# Designing an antibody Fv against magnesium-dependent phosphatase-1

A loop tryptophan is the landmark of this site on magnesium-dependent phosphatase-1. The site is mostly loops, mixing aromatic and charged side chains, with a short strand and an arginine from a helix.

Target: MDPPKTLTDTHPLPKLIIFDLDFTLWPYWIDTHAIPPLRLPPPPPPPPPPPSSPLPTLLDATNTPLPLYPATLPLLAHLASASGVRLAVASRTHTPALALQALDLYNVRQYFDYLEIYPGSKTRHMHRLREKSGVEFRDMLFFDDERRNRDVCGLGVWFVLVGERGVGGGLFDRGVRGWRGGVGVAGAEEGKEVVEVVEVGLI

Starting Fv: VH: QVQLVESGAEVKKPGSSVKVSCKASGGIFSFPGISWVRQAPGRGLEWMGRFGPRLGAANYAQNFPGRVTITADKSTSTVYMELRSLTSDDTAVYYCARVKFGKAMDVWGQGTMVTVSS VL: AIRMTQSPSTLSASVGDRVTITCRASQTLYNFLAWYQQKPGKAPKLLIYDADFLLSGVPSRFSGSGSGTEFTLTISSLQPDDFATYYCQQSYSYPSVTFGQGTRLEIK

Here is the predicted structure of the unmutated complex.
Amino acid sequence: MDPPKTLTDTHPLPKLIIFDLDFTLWPYWIDTHAIPPLRLPPPPPPPPPPPSSPLPTLLDATNTPLPLYPATLPLLAHLASASGVRLAVASRTHTPALALQALDLYNVRQYFDYLEIYPGSKTRHMHRLREKSGVEFRDMLFFDDERRNRDVCGLGVWFVLVGERGVGGGLFDRGVRGWRGGVGVAGAEEGKEVVEVVEVGLI
Amino acid sequence: QVQLVESGAEVKKPGSSVKVSCKASGGIFSFPGISWVRQAPGRGLEWMGRFGPRLGAANYAQNFPGRVTITADKSTSTVYMELRSLTSDDTAVYYCARVKFGKAMDVWGQGTMVTVSS
Amino acid sequence: AIRMTQSPSTLSASVGDRVTITCRASQTLYNFLAWYQQKPGKAPKLLIYDADFLLSGVPSRFSGSGSGTEFTLTISSLQPDDFATYYCQQSYSYPSVTFGQGTRLEIK
């Protein structure tokens, strides 16, 4: 998968890129849909599958597959390779330990510089991320599937609404371009079935 | 706008089963979840279970041990709730509802009356 | 399982009154609580989720507050359309969902 164009175009990037987990990186609620313990699926028999093999998937205690969204792993890999960009998780899940276990088993935990995983308003998560990272709110870009979490825009954090397809390179580029322009993508997002970039510079 | 349309009212005998359908305009498999909730006449709301369309898995309330099965048919965008071993205490309106923000139920079906009588 | 208790069970009020309905949980929900309105013969309607987040299209006279174990639904100036039964719902306890027993709001 090609890198997001905003990673290679030599224009500014946000200093901290923040992701929700549920319905952002993976298409489920970890605290609701998954029955612990989580496991890796058995390794495939030799010969190994082709490099374009199925997406990373876990199993829960009932053998329910728990996949990532298709673009999650390639996007995180590209972001982790980019200079001047740090990554974080901000999640409100009721099961923080289970979410951390999933990140470990997917082998994606190492991509994140910060993990803020606990119940409550995401404004609390953003305050803690500012404290830990030293990145100002206006240099944070936050991807989340729930409109209620745009209350972080009151702090100056840039919010990107994630749609039904989860994260992806196109969404990431739209988010970065919105952040660069200092305005949200207004009107066009409200009536469409596509993922919207919503940022409100509160006065 | 999303609509949920349920199957029609049913009259059942004790000991039988009922299967109620719930069809979503615009497809069901984009939903984070679908819950089934029932309400006996003059009574409160009782959660029965939840289906995760993306994973194809369900969770059930403990007060219906072994009696409820929630399934889906992707080709028709329909979720089904089957309640077995009916008694007169199962007479109720059965709702399907989309589960989304805050794990709350933001879109509801019109309800399906199930009457269990001898 | 989390027990949800609403008070009062029935409330009589007049148009224009300020009305408060309370929901109490047997353990902390943090802010994972929803409020519903139901009129006779109709499906419930979601008003508020995450304790205080008002859905688009719900009149601004409705508000929610609280966290932890005690939550309130407030109607600042009661209108004729507001006479209904109100339910709270917890969405914190995996995997279960629990509703309060309901509060019937009647015209005085």

All structures and binding effects here are computed predictions, not laboratory measurements. Binder residues carry HC or LC for heavy or light chain, and unlabelled residues are the target's. Numbering runs sequentially along each chain. Each candidate is built on, and compared with, the template, meaning the best design so far.

## The HC loops and LC aromatics

Candidate 1 swaps L to Y at HC position 55, F to Y at LC position 53 and S to D at LC position 91. For predicted binding, the advantage goes to the template. There, HC L55 in CDR-H2 rests against Y28 and H33, LC F53 in CDR-L2 lies against R148, and LC S91 in CDR-L3 grazes H94. Added bulk or charge could be the trouble, but the candidate has no reliable pose and no swap can be singled out.

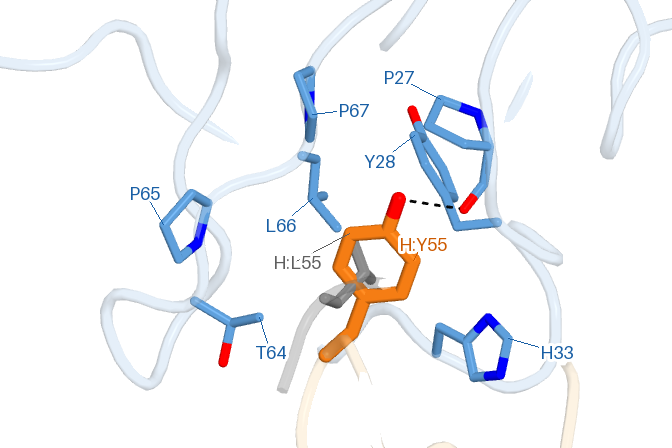
L to Y at HC position 55 near target Y28, H33 and T64, with the old side chain gray, the new one orange and target residues blue. These views use one predicted model apiece and draw its polar contacts as dashes; a bond that most other predictions lack is treated as absent in the text.

Candidate 2 swaps F to Y at HC position 101 and Y to F at LC positions 92 and 94. On this prediction, binding would be weaker. In the template, HC F101 in CDR-H3 meets E146 and LC Y92 meets H94. LC Y94 covers target D31, T32 and I35 and hydrogen bonds to the A34 backbone. Removing its hydroxyl may cost that bond, though the new pose is too uncertain to tell.

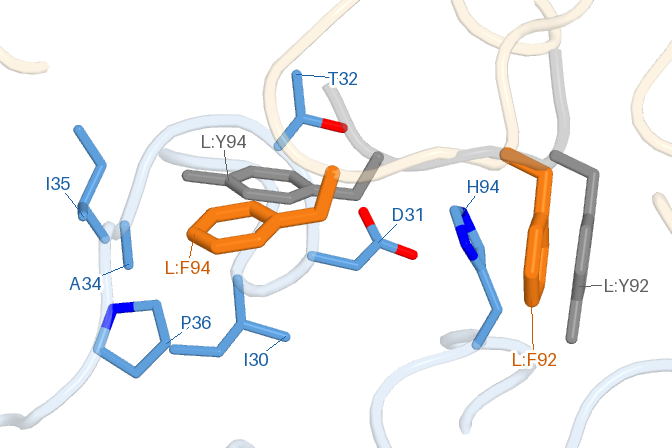
Y to F at LC positions 92 and 94, with target D31, T32, A34, I35 and H94.

Candidate 3 swaps P to L at HC position 32, F to Q at LC position 32 and Y to H at LC position 94. Modelled binding deteriorates. Besides the LC Y94 patch, this alters HC P32 in CDR-H1, which sits against F23 and W29, and LC F32 in CDR-L1, which touches R92, H94 and P119. Disturbed packing is plausible, but there is no dependable pose to show where.

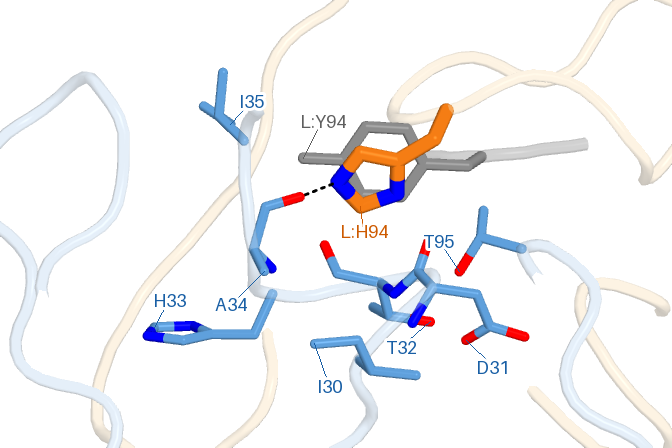
Y to H at LC position 94, with target D31, T32 and I35.

## CDR-L1 and the third loops

Candidate 4 carries only Y to K at LC position 92, and predicted binding is diminished. The tyrosine lies against H94 while its backbone hydrogen bonds to the same residue. A flexible lysine may replace the ring poorly in this background, although the complex cannot be placed with confidence.

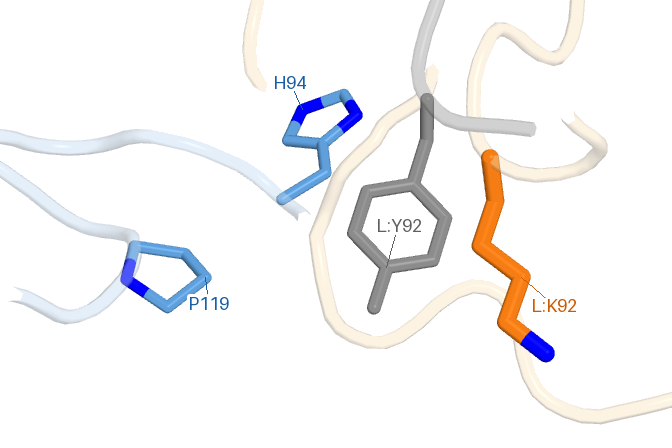
Y to K at LC position 92, with target H94 and P119.

Candidate 5 swaps N to D at LC position 31 and takes a large predicted advantage over the template. The asparagine's hydrogen bond to R92 becomes a salt bridge. Aspartate is nearly the same shape, so the gain likely comes from setting a negative charge beside the arginine. This becomes the template.

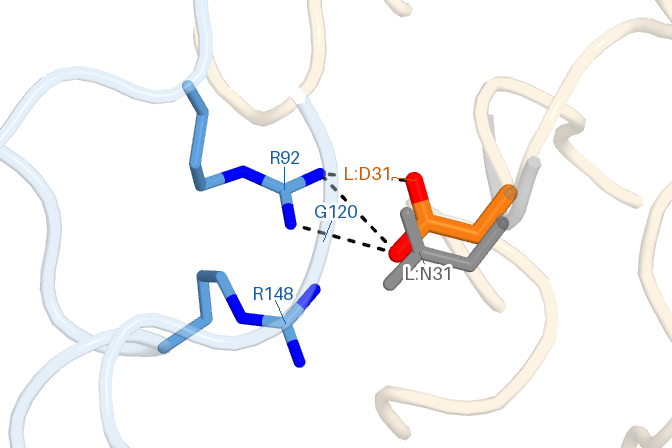
N to D at LC position 31, with target R92, G120 and R148.

Candidate 6 swaps K to Q at HC position 100, F to K at HC position 101 and Y to K at LC position 92. Binding is predicted to be stronger, and all three carry forward. HC position 100 still grazes W29 but no longer E146. HC F101 has no stable contact in the current template, and neither does its replacement. LC K92 keeps both tyrosine contacts with H94, which LC Y30 now also touches. Since the LC swap fared worse alone, the HC swaps or the newly present LC D31 may make the difference.

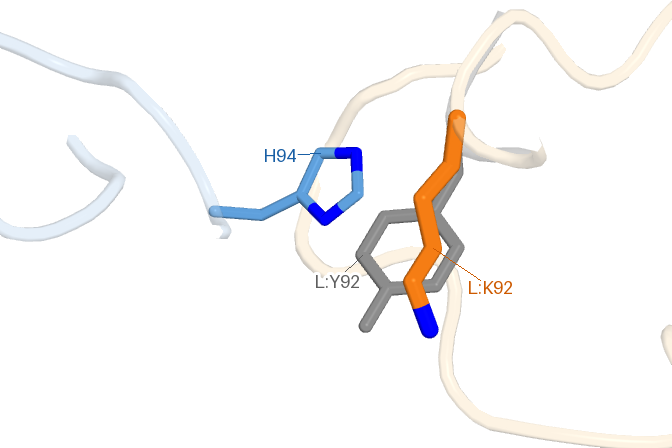
Y to K at LC position 92, with target H94.

Candidate 7 swaps F to L at LC position 32, and computed binding deteriorates sharply. The template's ring sits against H94 and P119, while the leucine version finds no trustworthy pose. Hydrophobicity alone seems insufficient here, perhaps because those target rings fit best against a flat face.

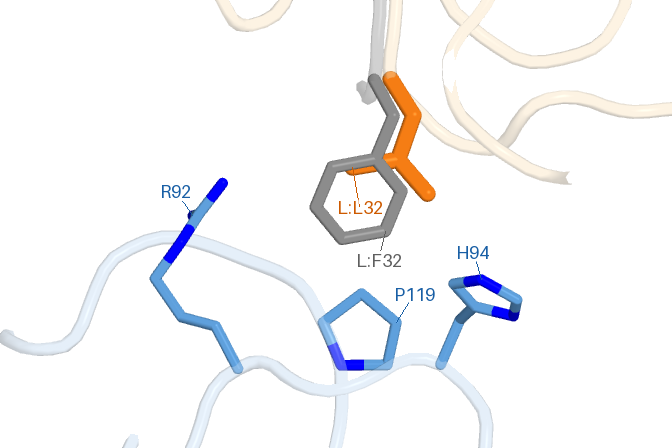
F to L at LC position 32, overlaid on the template's pose, with target R92, H94 and P119.

Candidate 8 reverts D to N at LC position 31, leaving predicted binding greatly diminished. The charge that bridges to R92 is removed and the pose becomes uncertain. This supports the idea that the ion pair still matters in the updated template.

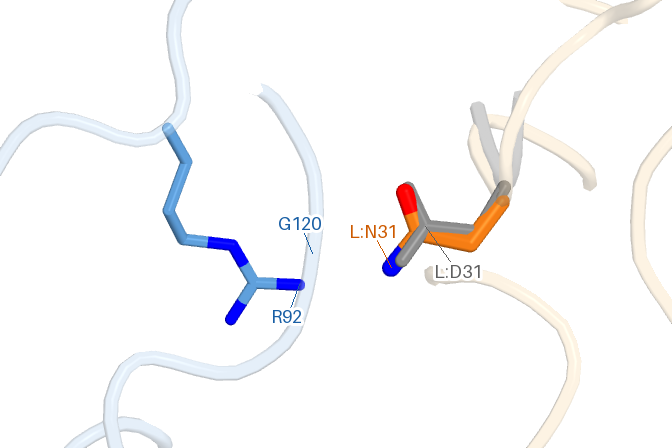
D to N at LC position 31, with target R92 and G120.

Candidate 9 swaps S to T at LC position 91, and the predicted advantage goes to the candidate, which becomes the template. Neither residue holds a stable target contact, and HC S30 loses its packing against E164, so the contacts do not explain the gain. Threonine's branched side chain might steady CDR-L3.

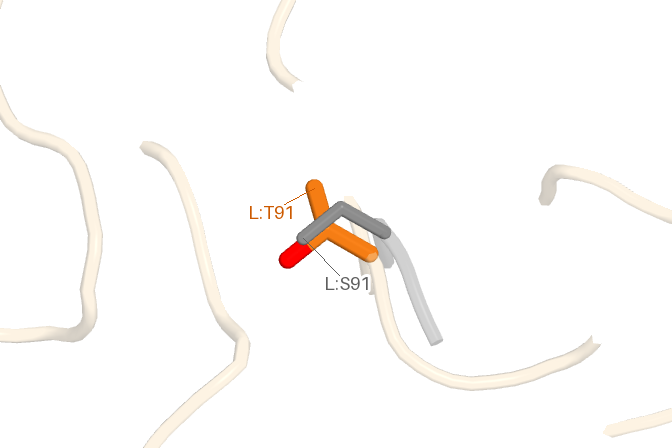
S to T at LC position 91, with no target residue close enough to draw.

## The packing around target W29, H94 and R148

Candidate 10 swaps V to A at HC position 99, Y to V at LC position 30 and Y to K at LC position 49. On this prediction, binding would be much weaker. In the template, HC V99 touches W29, LC Y30 covers H94 and P119, and the framework residue LC Y49 leans on R148. Two side chains shrink and the third brings positive charge toward an arginine. Any could hurt, and no reliable pose separates them.

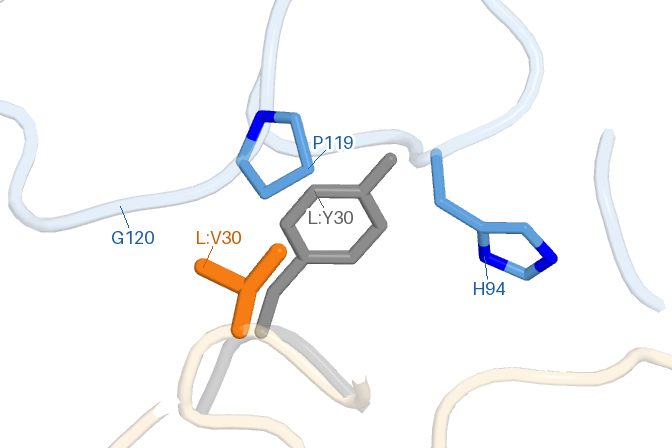
Y to V at LC position 30, overlaid on the template's pose, with target H94, P119 and G120.

Candidate 11 swaps P to D at HC position 32, F to V at LC position 32 and F to A at LC position 53. Modelled binding deteriorates badly, with no convincing pose. Aspartate probably suits F23 and W29 less than the nonpolar proline does, and the LC swaps strip rings from the R92, H94 and P119 patch and from R148. Their individual costs are unknown.

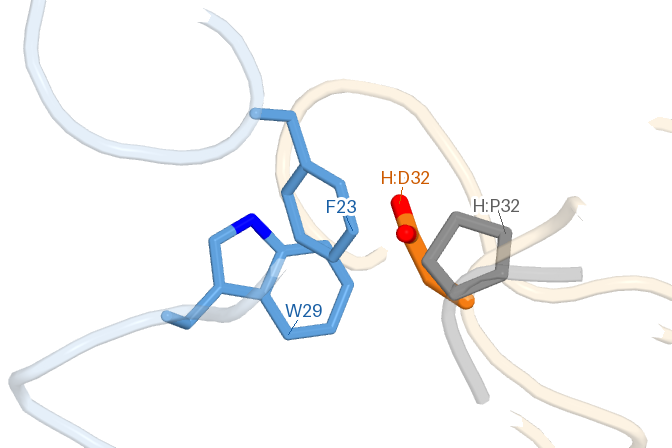
P to D at HC position 32, with target F23 and W29.

## CDR-H3 and CDR-L1

Candidate 12 carries G to T at HC position 102, and expected binding is greatly diminished. Both residues only skim E146. Elsewhere, HC S30 gains packing on E164, HC R50 and the HC K101 backbone reach W29, and HC L55 loses T64. Those shifts hardly explain the drop, so the loop may need glycine's backbone freedom.

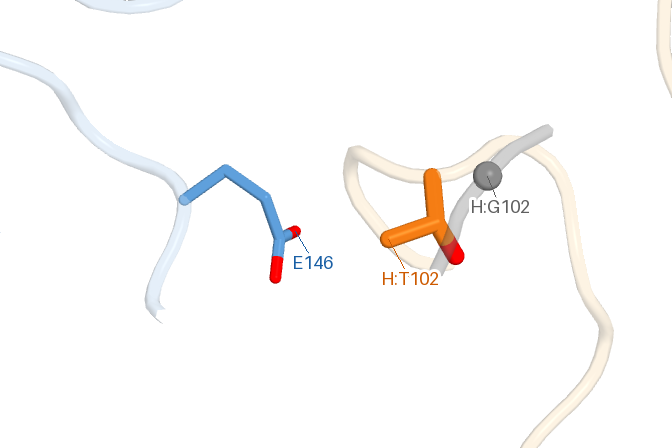
G to T at HC position 102, with target E146.

Candidate 13 swaps Q to L at HC position 100, and the template keeps a wide predicted advantage. Either side chain merely brushes W29. HC K101 gains a salt bridge to D145 and packing on E146, and LC D52 pairs with R148, while HC L55 again loses T64. The cause is unclear, but extra salt bridges evidently do not guarantee a better prediction.

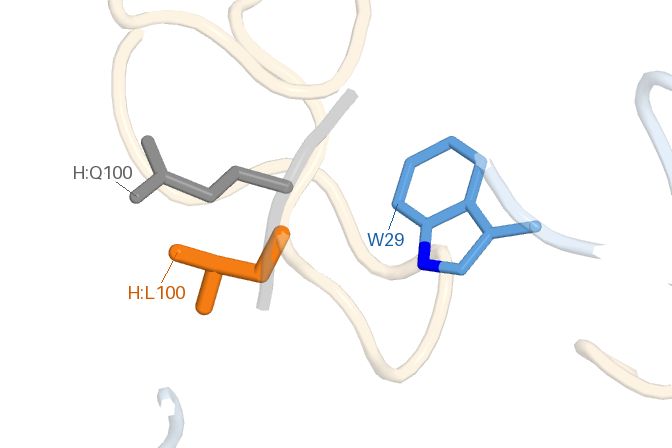
Q to L at HC position 100, with target W29.

Candidate 14 swaps F to Y at LC position 32, and binding is predicted to be much weaker. Tyrosine keeps H94 and hydrogen bonds to the R92 backbone, but gives up packing against R92 and P119. Accommodating the hydroxyl may displace the ring. A new hydrogen bond from HC R54 to Y69 and a salt bridge from LC D52 to R148 do not compensate.

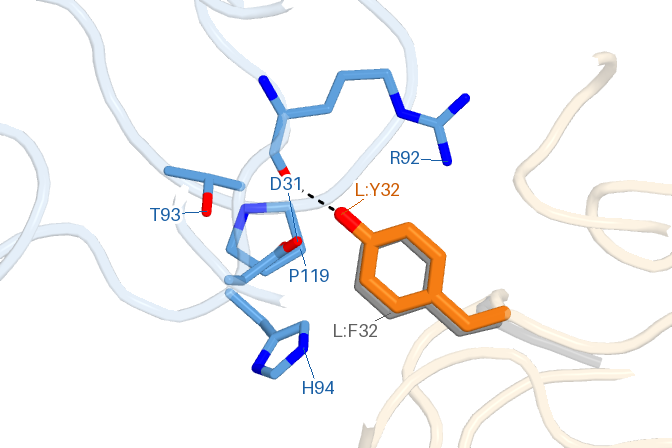
F to Y at LC position 32, with target R92, H94 and P119.

## The whole interface

The best design is candidate 9, predicted to bind far better than the start, with a confidently modelled interface. It carries HC Q100, HC K101, LC D31, LC T91 and LC K92.

Final Fv: VH: QVQLVESGAEVKKPGSSVKVSCKASGGIFSFPGISWVRQAPGRGLEWMGRFGPRLGAANYAQNFPGRVTITADKSTSTVYMELRSLTSDDTAVYYCARVQKGKAMDVWGQGTMVTVSS VL: AIRMTQSPSTLSASVGDRVTITCRASQTLYDFLAWYQQKPGKAPKLLIYDADFLLSGVPSRFSGSGSGTEFTLTISSLQPDDFATYYCQQTKSYPSVTFGQGTRLEIK

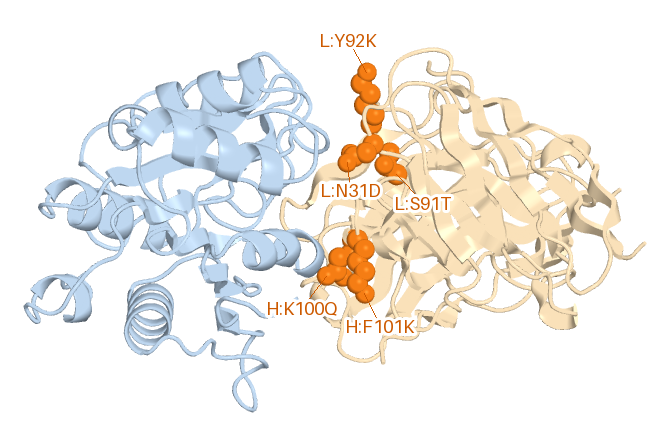
The final complex, with the target pale blue, the binder pale orange and side chains changed from the start as orange spheres.

The predictions favor acidic residues facing the target's arginines. LC D31 against R92 has the clearest support, and LC D50, never swapped, bridges both R92 and R148. They also favor phenylalanine at LC position 32, against R92, H94 and P119, where leucine and tyrosine both fare far worse.

The modelled interface also rests on aromatic LC Y30 at H94 and P119, aromatic LC Y49 and LC F53 at R148, LC Y94 at T32, and nonpolar HC P32, HC L55 and HC V99 around F23, Y28 and W29. These were changed only in groups, so the case for each is less certain. The untested HC K103 lies against W29 and pairs with target D31.

Even with little direct contact, the predictions prefer glycine to threonine at HC position 102, glutamine to leucine at HC position 100, and threonine to serine at LC position 91. They argue against neutralizing LC D31, removing several packing rings at once, or trading the fit of LC F32 for a hydrogen bond.